# Designing a nanobody against a bacterial JAB domain-containing protein

Target, a bacterial JAB domain-containing protein: MKDLFDYYEGEQERCGLIIDGAIFETPNVHPDPKEGFEIDAADVVRYIDQIEGIWHTHPGASSVLSGADKAYMEMWPDVSHFIVGLEGITEYKVENGVVLDANHIPR

Starting nanobody, numbered sequentially along the chain: QVQLVESGGGLVQPGGSLRLSCAASGSTSNILLMGWYRQAPGEQRESVASMTDDGDARYADSVKGRFTISRDNAKNTVALQMNSLKPEDTAVYYCHALQKAGFFIPRYWGQGTQVTVSS

Predicted complex (target, then binder):
Amino acid sequence: MKDLFDYYEGEQERCGLIIDGAIFETPNVHPDPKEGFEIDAADVVRYIDQIEGIWHTHPGASSVLSGADKAYMEMWPDVSHFIVGLEGITEYKVENGVVLDANHIPR
Amino acid sequence: QVQLVESGGGLVQPGGSLRLSCAASGSTSNILLMGWYRQAPGEQRESVASMTDDGDARYADSVKGRFTISRDNAKNTVALQMNSLKPEDTAVYYCHALQKAGFFIPRYWGQGTQVTVSS
């Protein structure tokens, strides 16, 4: 997971999937990619049975989840969620509908 | 926003057949994928079969040739025809759907229906 730091680059959010333990970057197709992320639906459908995690970056900001991030995670309770920030990587999980900090990897 | 309701589970003898059905209701635009997962006691939930909105079907290796998925996009229903059932097919079967809703791709699950294959 600390290889996600390699994707912490640029001014726009980057995003992707974790497939079979490997990082898989997807294009951020959000219309305002400095402010949010959108994973291409075709990639989600293609890899649906292999997705172990979902990740994105917060350029210039911490790995603390936003309200939009929380809403996204609540829709995907069966995977790990990773946010890459200035200070490190925070892993979030959903347990009984509640989004929880599960792990943190400092920079 | 989307509710999934399964039907058609039950008790059947080995070698028998069952047909599961699932209907999506609510805000059902742009349902990209519908399919079935199953979970036996003490095991992880596993994918069984799925079908995209353009008719591309996928199957777990353990069910290929025995199970057939079908989808009616106009009614937002998916069905699973299960033939040549084996005791190892015993599980709770969950309907599953992916929807595109703006920038989000919500994932929905049904309540599950029990399938028991036993003599």

All structures and binding outcomes here are computed predictions, not measurements.

## Variant 1

S29F+F103R+R107F ranks worse than the starting design, which remains the current lead. In the binder's CDR3, R103 keeps phenylalanine's contacts with target H30, P31 and E38, and F107 lies against target I48 and W76 as arginine did. CDR1 position 29 stays clear of the target. Framework-adjacent H96 loses target I48, but the contacts offer little explanation.

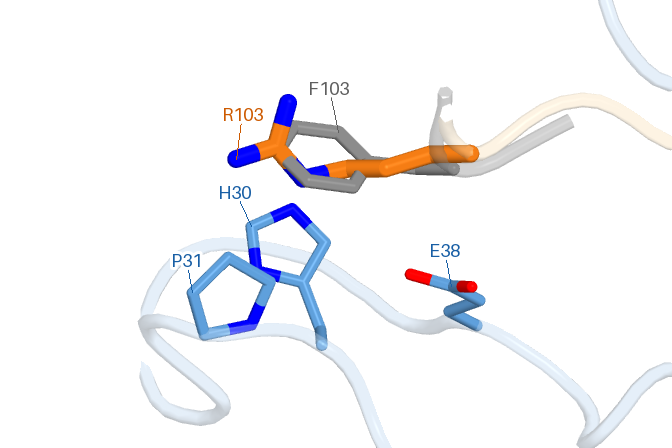
F103R beside target H30, P31 and E38, with the old side chain gray, the new one orange and target residues blue. The close-ups each come from a single predicted structure, whose polar contacts are dashed; only those that persist from model to model count as bonds in the text.

## Variant 2

L32Y+F103T is a poorer predicted binder than the current lead. In CDR1, tyrosine adds target A41 to leucine's contact with V45, while T103 still reaches target H30, P31 and E38. Threonine offers less nonpolar surface and tyrosine needs more room, so either could be responsible.

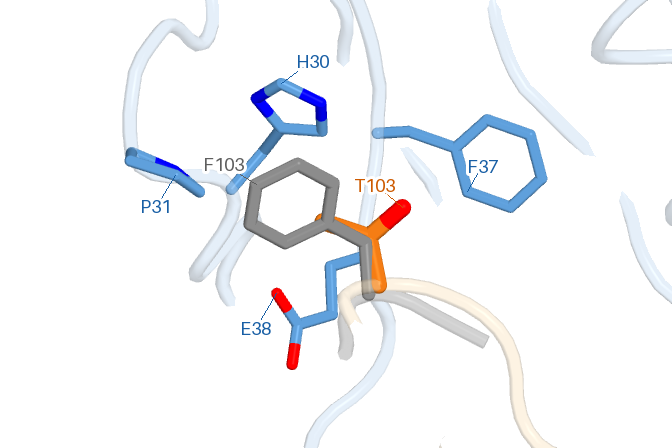
F103T with target H30, P31, F37 and E38.

## Variant 3

R58P+L98V ranks far worse. In CDR2, R58 hydrogen-bonds to the backbone of target V45 and R46, whereas proline has no donor and makes no lasting contact. In CDR3, shortening L98 to valine keeps target I48 but gives up V45 and W76. Both losses are plausibly costly.

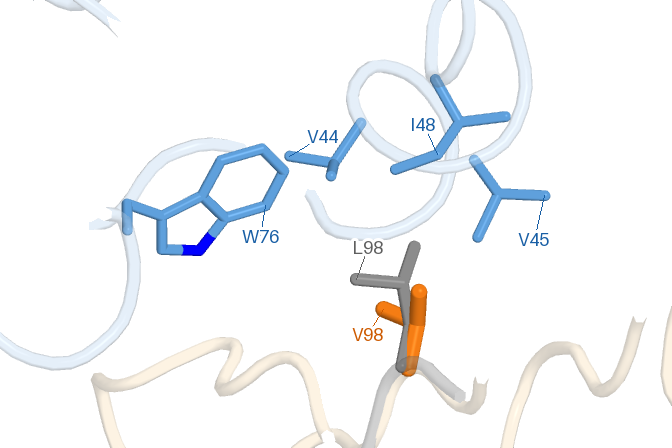
L98V with target V44, V45, I48 and W76.

## Variant 4

F103R+F104L+I105L ranks better and becomes the current lead. R103 loses target H30 but keeps P31 and E38, and L104 loses Y72 but keeps M75. L105 preserves isoleucine's contacts with target A41 and V44 and its backbone hydrogen bond to W76. Leucine may fit that nonpolar spot better, but the contacts don't explain the gain, and none of these changes is tested alone.

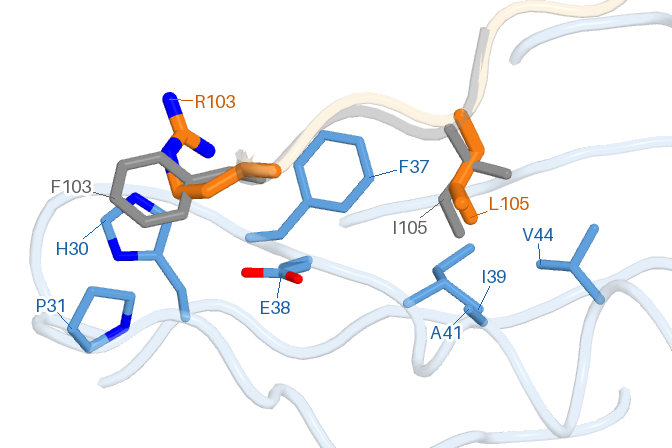
I105L and F103R with target H30, P31, E38, A41 and V44.

## Variant 5

A101V+R103I is more likely to bind, by the model, and takes over as the current lead. CDR3 position 101 makes no consistent target contact with either side chain. I103 touches target H30 and E38, where arginine touched P31 and E38. A compact hydrophobic residue may suit this loop surface, or valine may help shape CDR3.

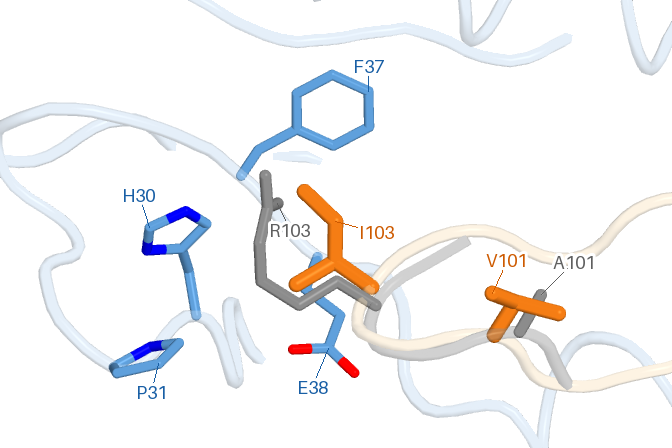
R103I and A101V near target H30, P31, F37 and E38.

## Variant 6

L33I+H96W+I103M is a much poorer predicted binder. CDR1's I33 adds target V45 to I48, W96 presses against the I48 that histidine only grazed, and M103 adds target P31. Meanwhile, framework Y37 loses its close fit against target D49. Tryptophan may crowd the base of CDR3; whatever the cause, extra contacts don't guarantee a better design.

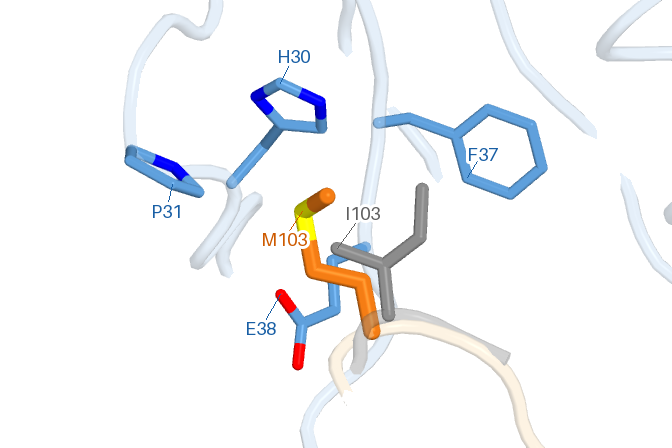
I103M with target H30, P31, F37 and E38.

## Variant 7

With L32Y+P106Y, the design ranks far worse. Y32 again spans target A41 and V45, and CDR3's Y106 touches target M75 as proline did. Elsewhere, framework S47 loses its hydrogen bond to target D49, and R58 loses its bond to the target R46 backbone. The added bulk, or the loss of proline's rigidity, may unsettle the interface.

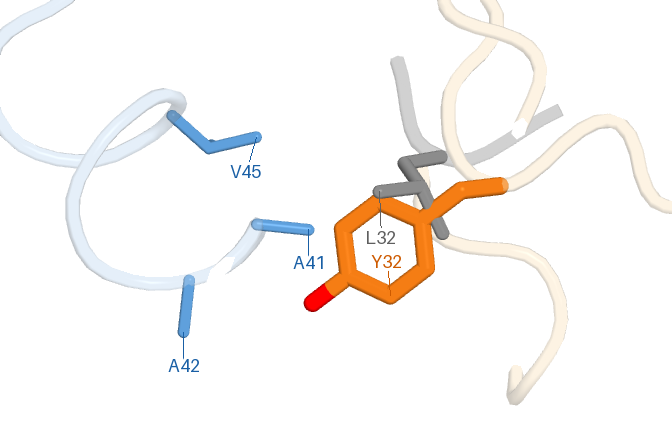
L32Y with target A41, A42 and V45.

## Variant 8

L98I+K100N is far less likely to bind, by the model. In the current lead, L98 touches target I48, while CDR3's K100 forms a salt bridge with target E38 and rests against A41. The variant has no reliably predicted binding arrangement, so its contacts can't be read. Asparagine is short and neutral, making loss of the salt bridge a reasonable suspect, alongside isoleucine's different shape.

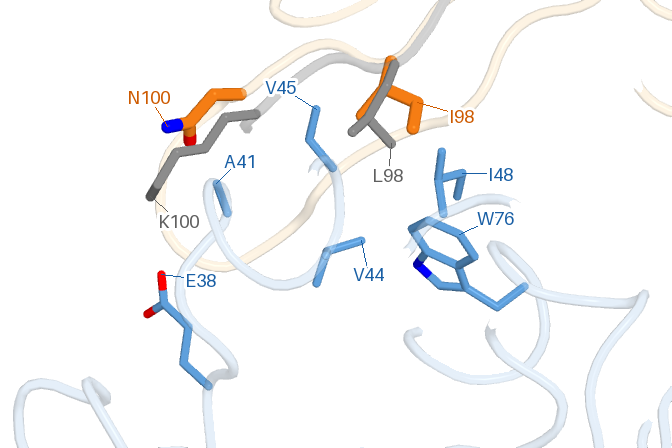
L98I and K100N with target E38, A41, I48 and W76.

## Variant 9

L32W+I103T ranks much worse than the current lead. Tryptophan extends beyond target V45 to A41 and A42, and binder L98 trades target I48 for W76. T103 retains isoleucine's contacts with target H30 and E38. As in variant 2, an aromatic at 32 comes with threonine at 103, so their effects remain entangled.

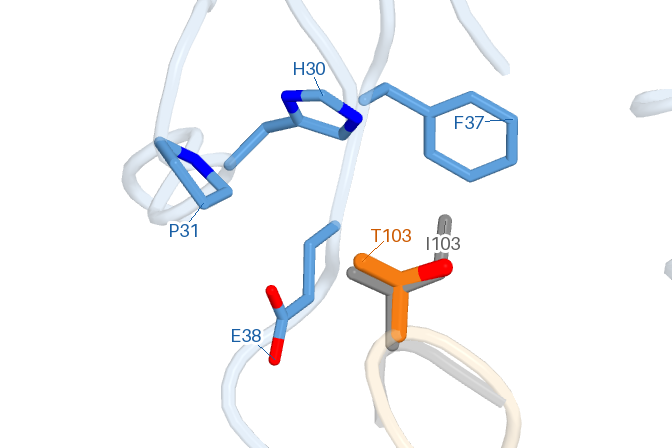
I103T with target H30, P31, F37 and E38.

## Variant 10

K100Y+L105N yields a far poorer predicted binder. Y100 replaces the salt bridge to target E38 with a hydrogen bond and loses A41. N105 keeps the backbone bond to target W76 and leans against that residue, but leaves A41 and V44. Giving up both a charge pair and hydrophobic cover probably accounts for the drop.

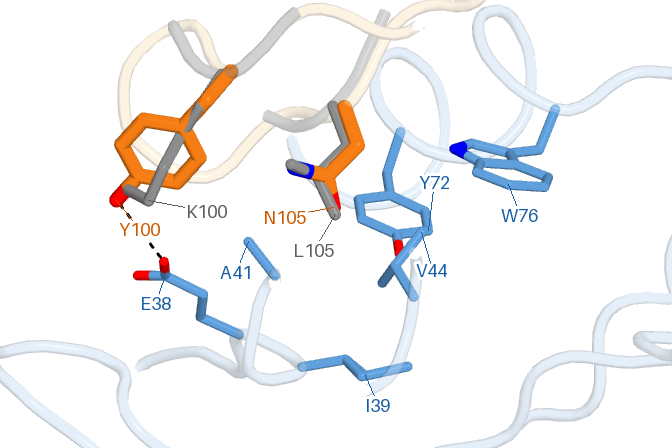
L105N and K100Y with target E38, A41, V44 and W76.

## Variant 11

L32I+P106T ranks far worse. Both positions keep their target partners, V45 and M75 respectively. However, R58 loses its hold on target R46, including the backbone hydrogen bond, and a new salt bridge from R107 to target D78 doesn't rescue the design. Proline may be holding CDR3 in a useful shape, though the branching of I32 could also matter.

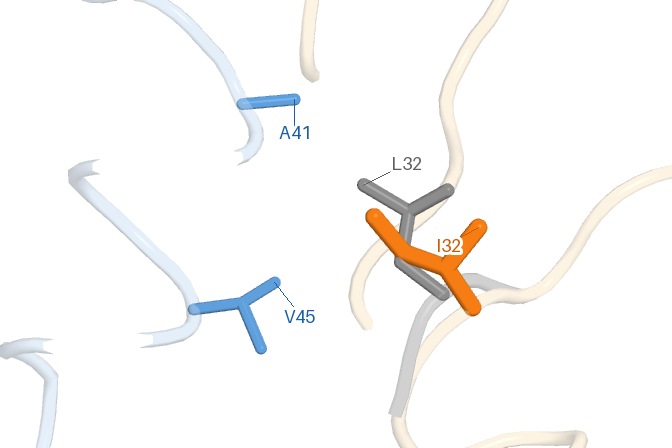
L32I with target A41 and V45.

## Variant 12

By the model, T52H+L98I is much less likely to bind. CDR2's H52 sits against target V45, which threonine only brushed, and I98 touches V45 as well as I48. R58 and L105 lose their hydrogen bonds to the backbone of target V45 and W76, respectively, and R58 lies near the like-charged target R46. Crowding around V45 may be displacing these anchors.

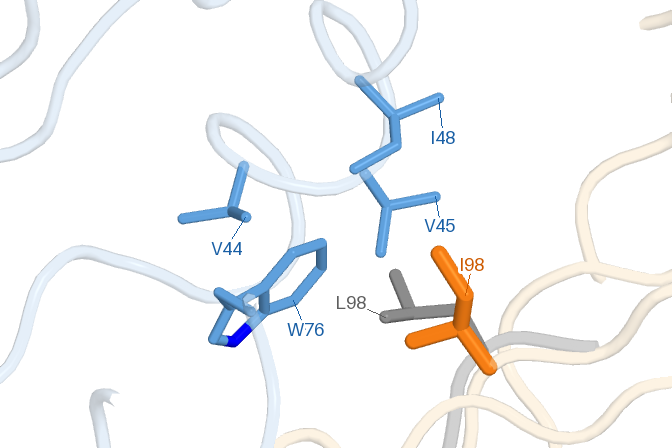
L98I with target V44, V45, I48 and W76.

## Variant 13

L104F+R107Q is a better predicted binder and becomes the current lead. Restoring phenylalanine at 104 adds target A71 to leucine's contacts with Y72 and M75. Q107 keeps target W76 but releases I48, and binder L98 regains W76. The ring plausibly covers the target helix more fully, though removing the charge at 107 may contribute too.

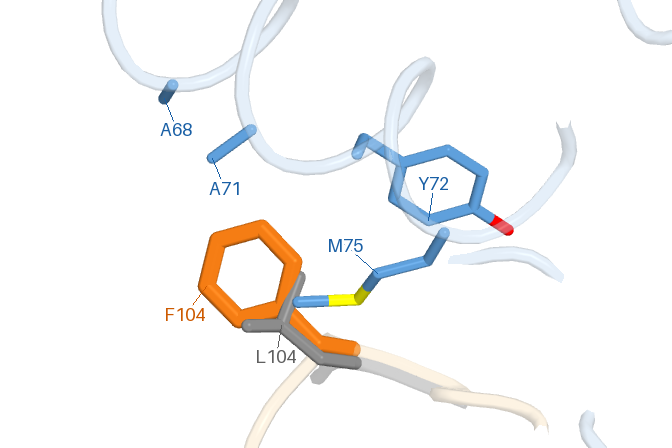
L104F with target A68, A71, Y72 and M75.

## Variant 14

L33T+L105A ranks far worse, and the nanobody shifts on the target. T33 touches target V45 instead of I48. A105 retains the backbone hydrogen bond to target W76 but no longer reaches A41 or V44, and binder L98 loses W76. The smaller side chains probably leave hydrophobic surface poorly covered.

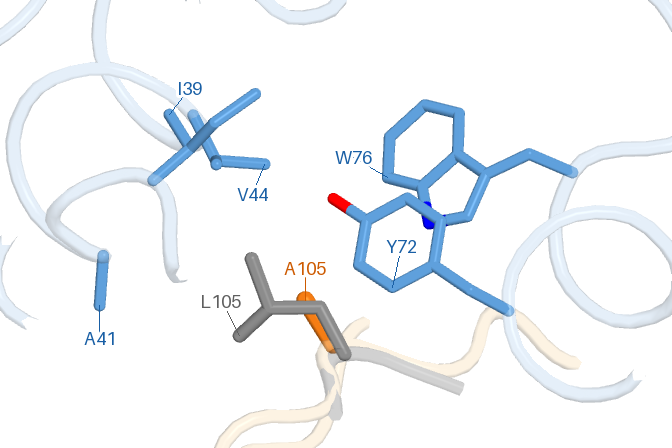
L105A with target A41, V44, Y72 and W76.

## Variant 15

The model rates L32Y+L105D far less likely to bind. Y32 once more adds target A41 to V45. D105 hydrogen-bonds to target Y72, touches W76 and keeps its backbone bond there, but abandons A41 and V44. Placing a charge in this nonpolar spot is probably costly, although tyrosine may share the blame.

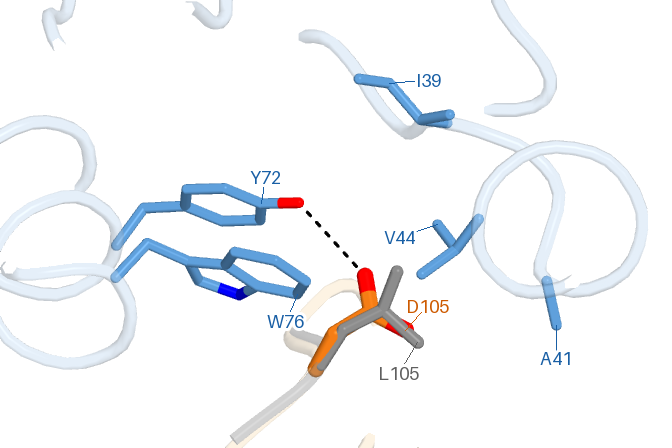
L105D with target A41, V44, Y72 and W76.

## Variant 16

R58F+H96Y+Q107Y is a far poorer predicted binder. F58 loses arginine's hydrogen bonds to the backbone of target V45 and R46 and finds no stable replacement. Y96 only skims target I48 and D49, while Y107 adds I48 to W76. The echo of variant 3 points toward R58, without isolating it.

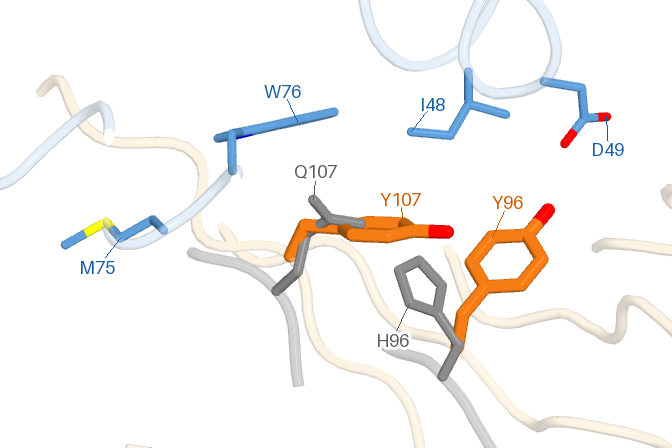
Q107Y and H96Y with target I48, D49, M75 and W76.

## Variant 17

I103R+Q107R ranks worse, so the current lead stands. R103 keeps target E38 and hydrogen-bonds to the backbone of F37, but loses H30. R107 adds target I48 to glutamine's contact with W76. The contacts don't clearly explain the drop, but together with variants 5 and 13, it suggests a preference for neutral side chains at one or both positions.

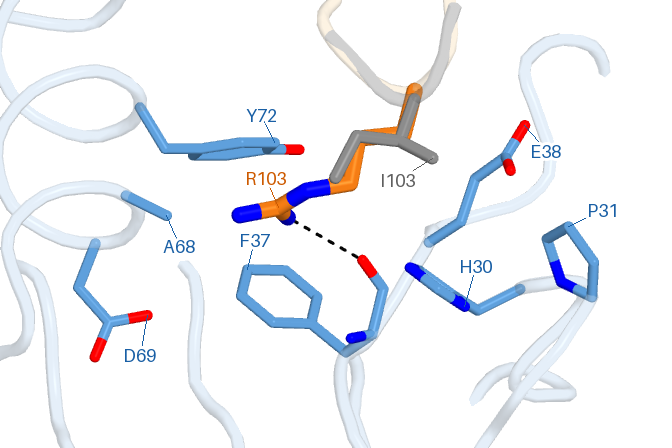
I103R with target H30, P31, F37 and E38.

## What this target wants from a binder

The best design overall is variant 13, which carries A101V+F103I+I105L+R107Q relative to the start. It ranks far better than the starting design, and its interface is confidently predicted.

Final sequence: QVQLVESGGGLVQPGGSLRLSCAASGSTSNILLMGWYRQAPGEQRESVASMTDDGDARYADSVKGRFTISRDNAKNTVALQMNSLKPEDTAVYYCHALQKVGIFLPQYWGQGTQVTVSS

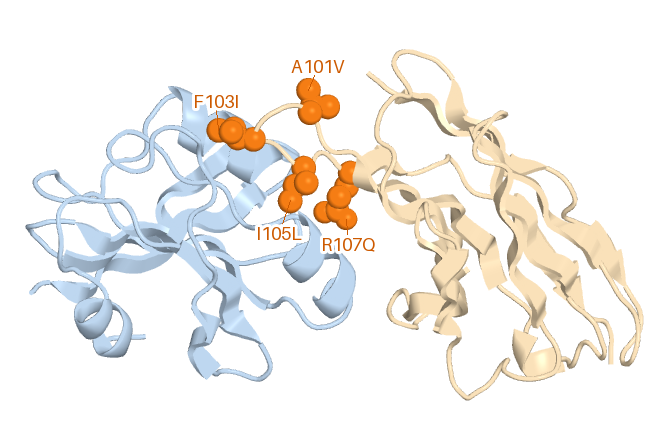
The final complex, with the target pale blue, the binder pale orange and side chains that differ from the start as orange spheres.

Because changes always came in groups, preferences at single positions are inferences. The predictions favor a largely hydrophobic CDR3: leucine at 98 against target I48 and W76, isoleucine at 103 against H30 and E38, phenylalanine at 104 over A71, Y72 and M75, and proline at 106 beside M75. Position 105 appears to need a sizeable aliphatic side chain against target A41 and V44, while its backbone bonds to W76. Neutral Q107 also touches W76, and CDR1's L32 and L33 cover target V45 and I48.

Around this core, the predictions favor keeping the polar anchors: K100 paired with target E38, and R58 bonded to the backbone of target V45 and R46. Framework Y37 and S47 hydrogen-bond to target D49, and framework R45 pairs with target D78, though these framework positions were never varied.

The predictions disfavor designs with aromatics at 32 or 96, β-branched residues at 98, small or polar residues at 105, or replacements for R58, K100 or P106. Preserving the anchors and a snug hydrophobic fit appears to matter more than touching additional target residues.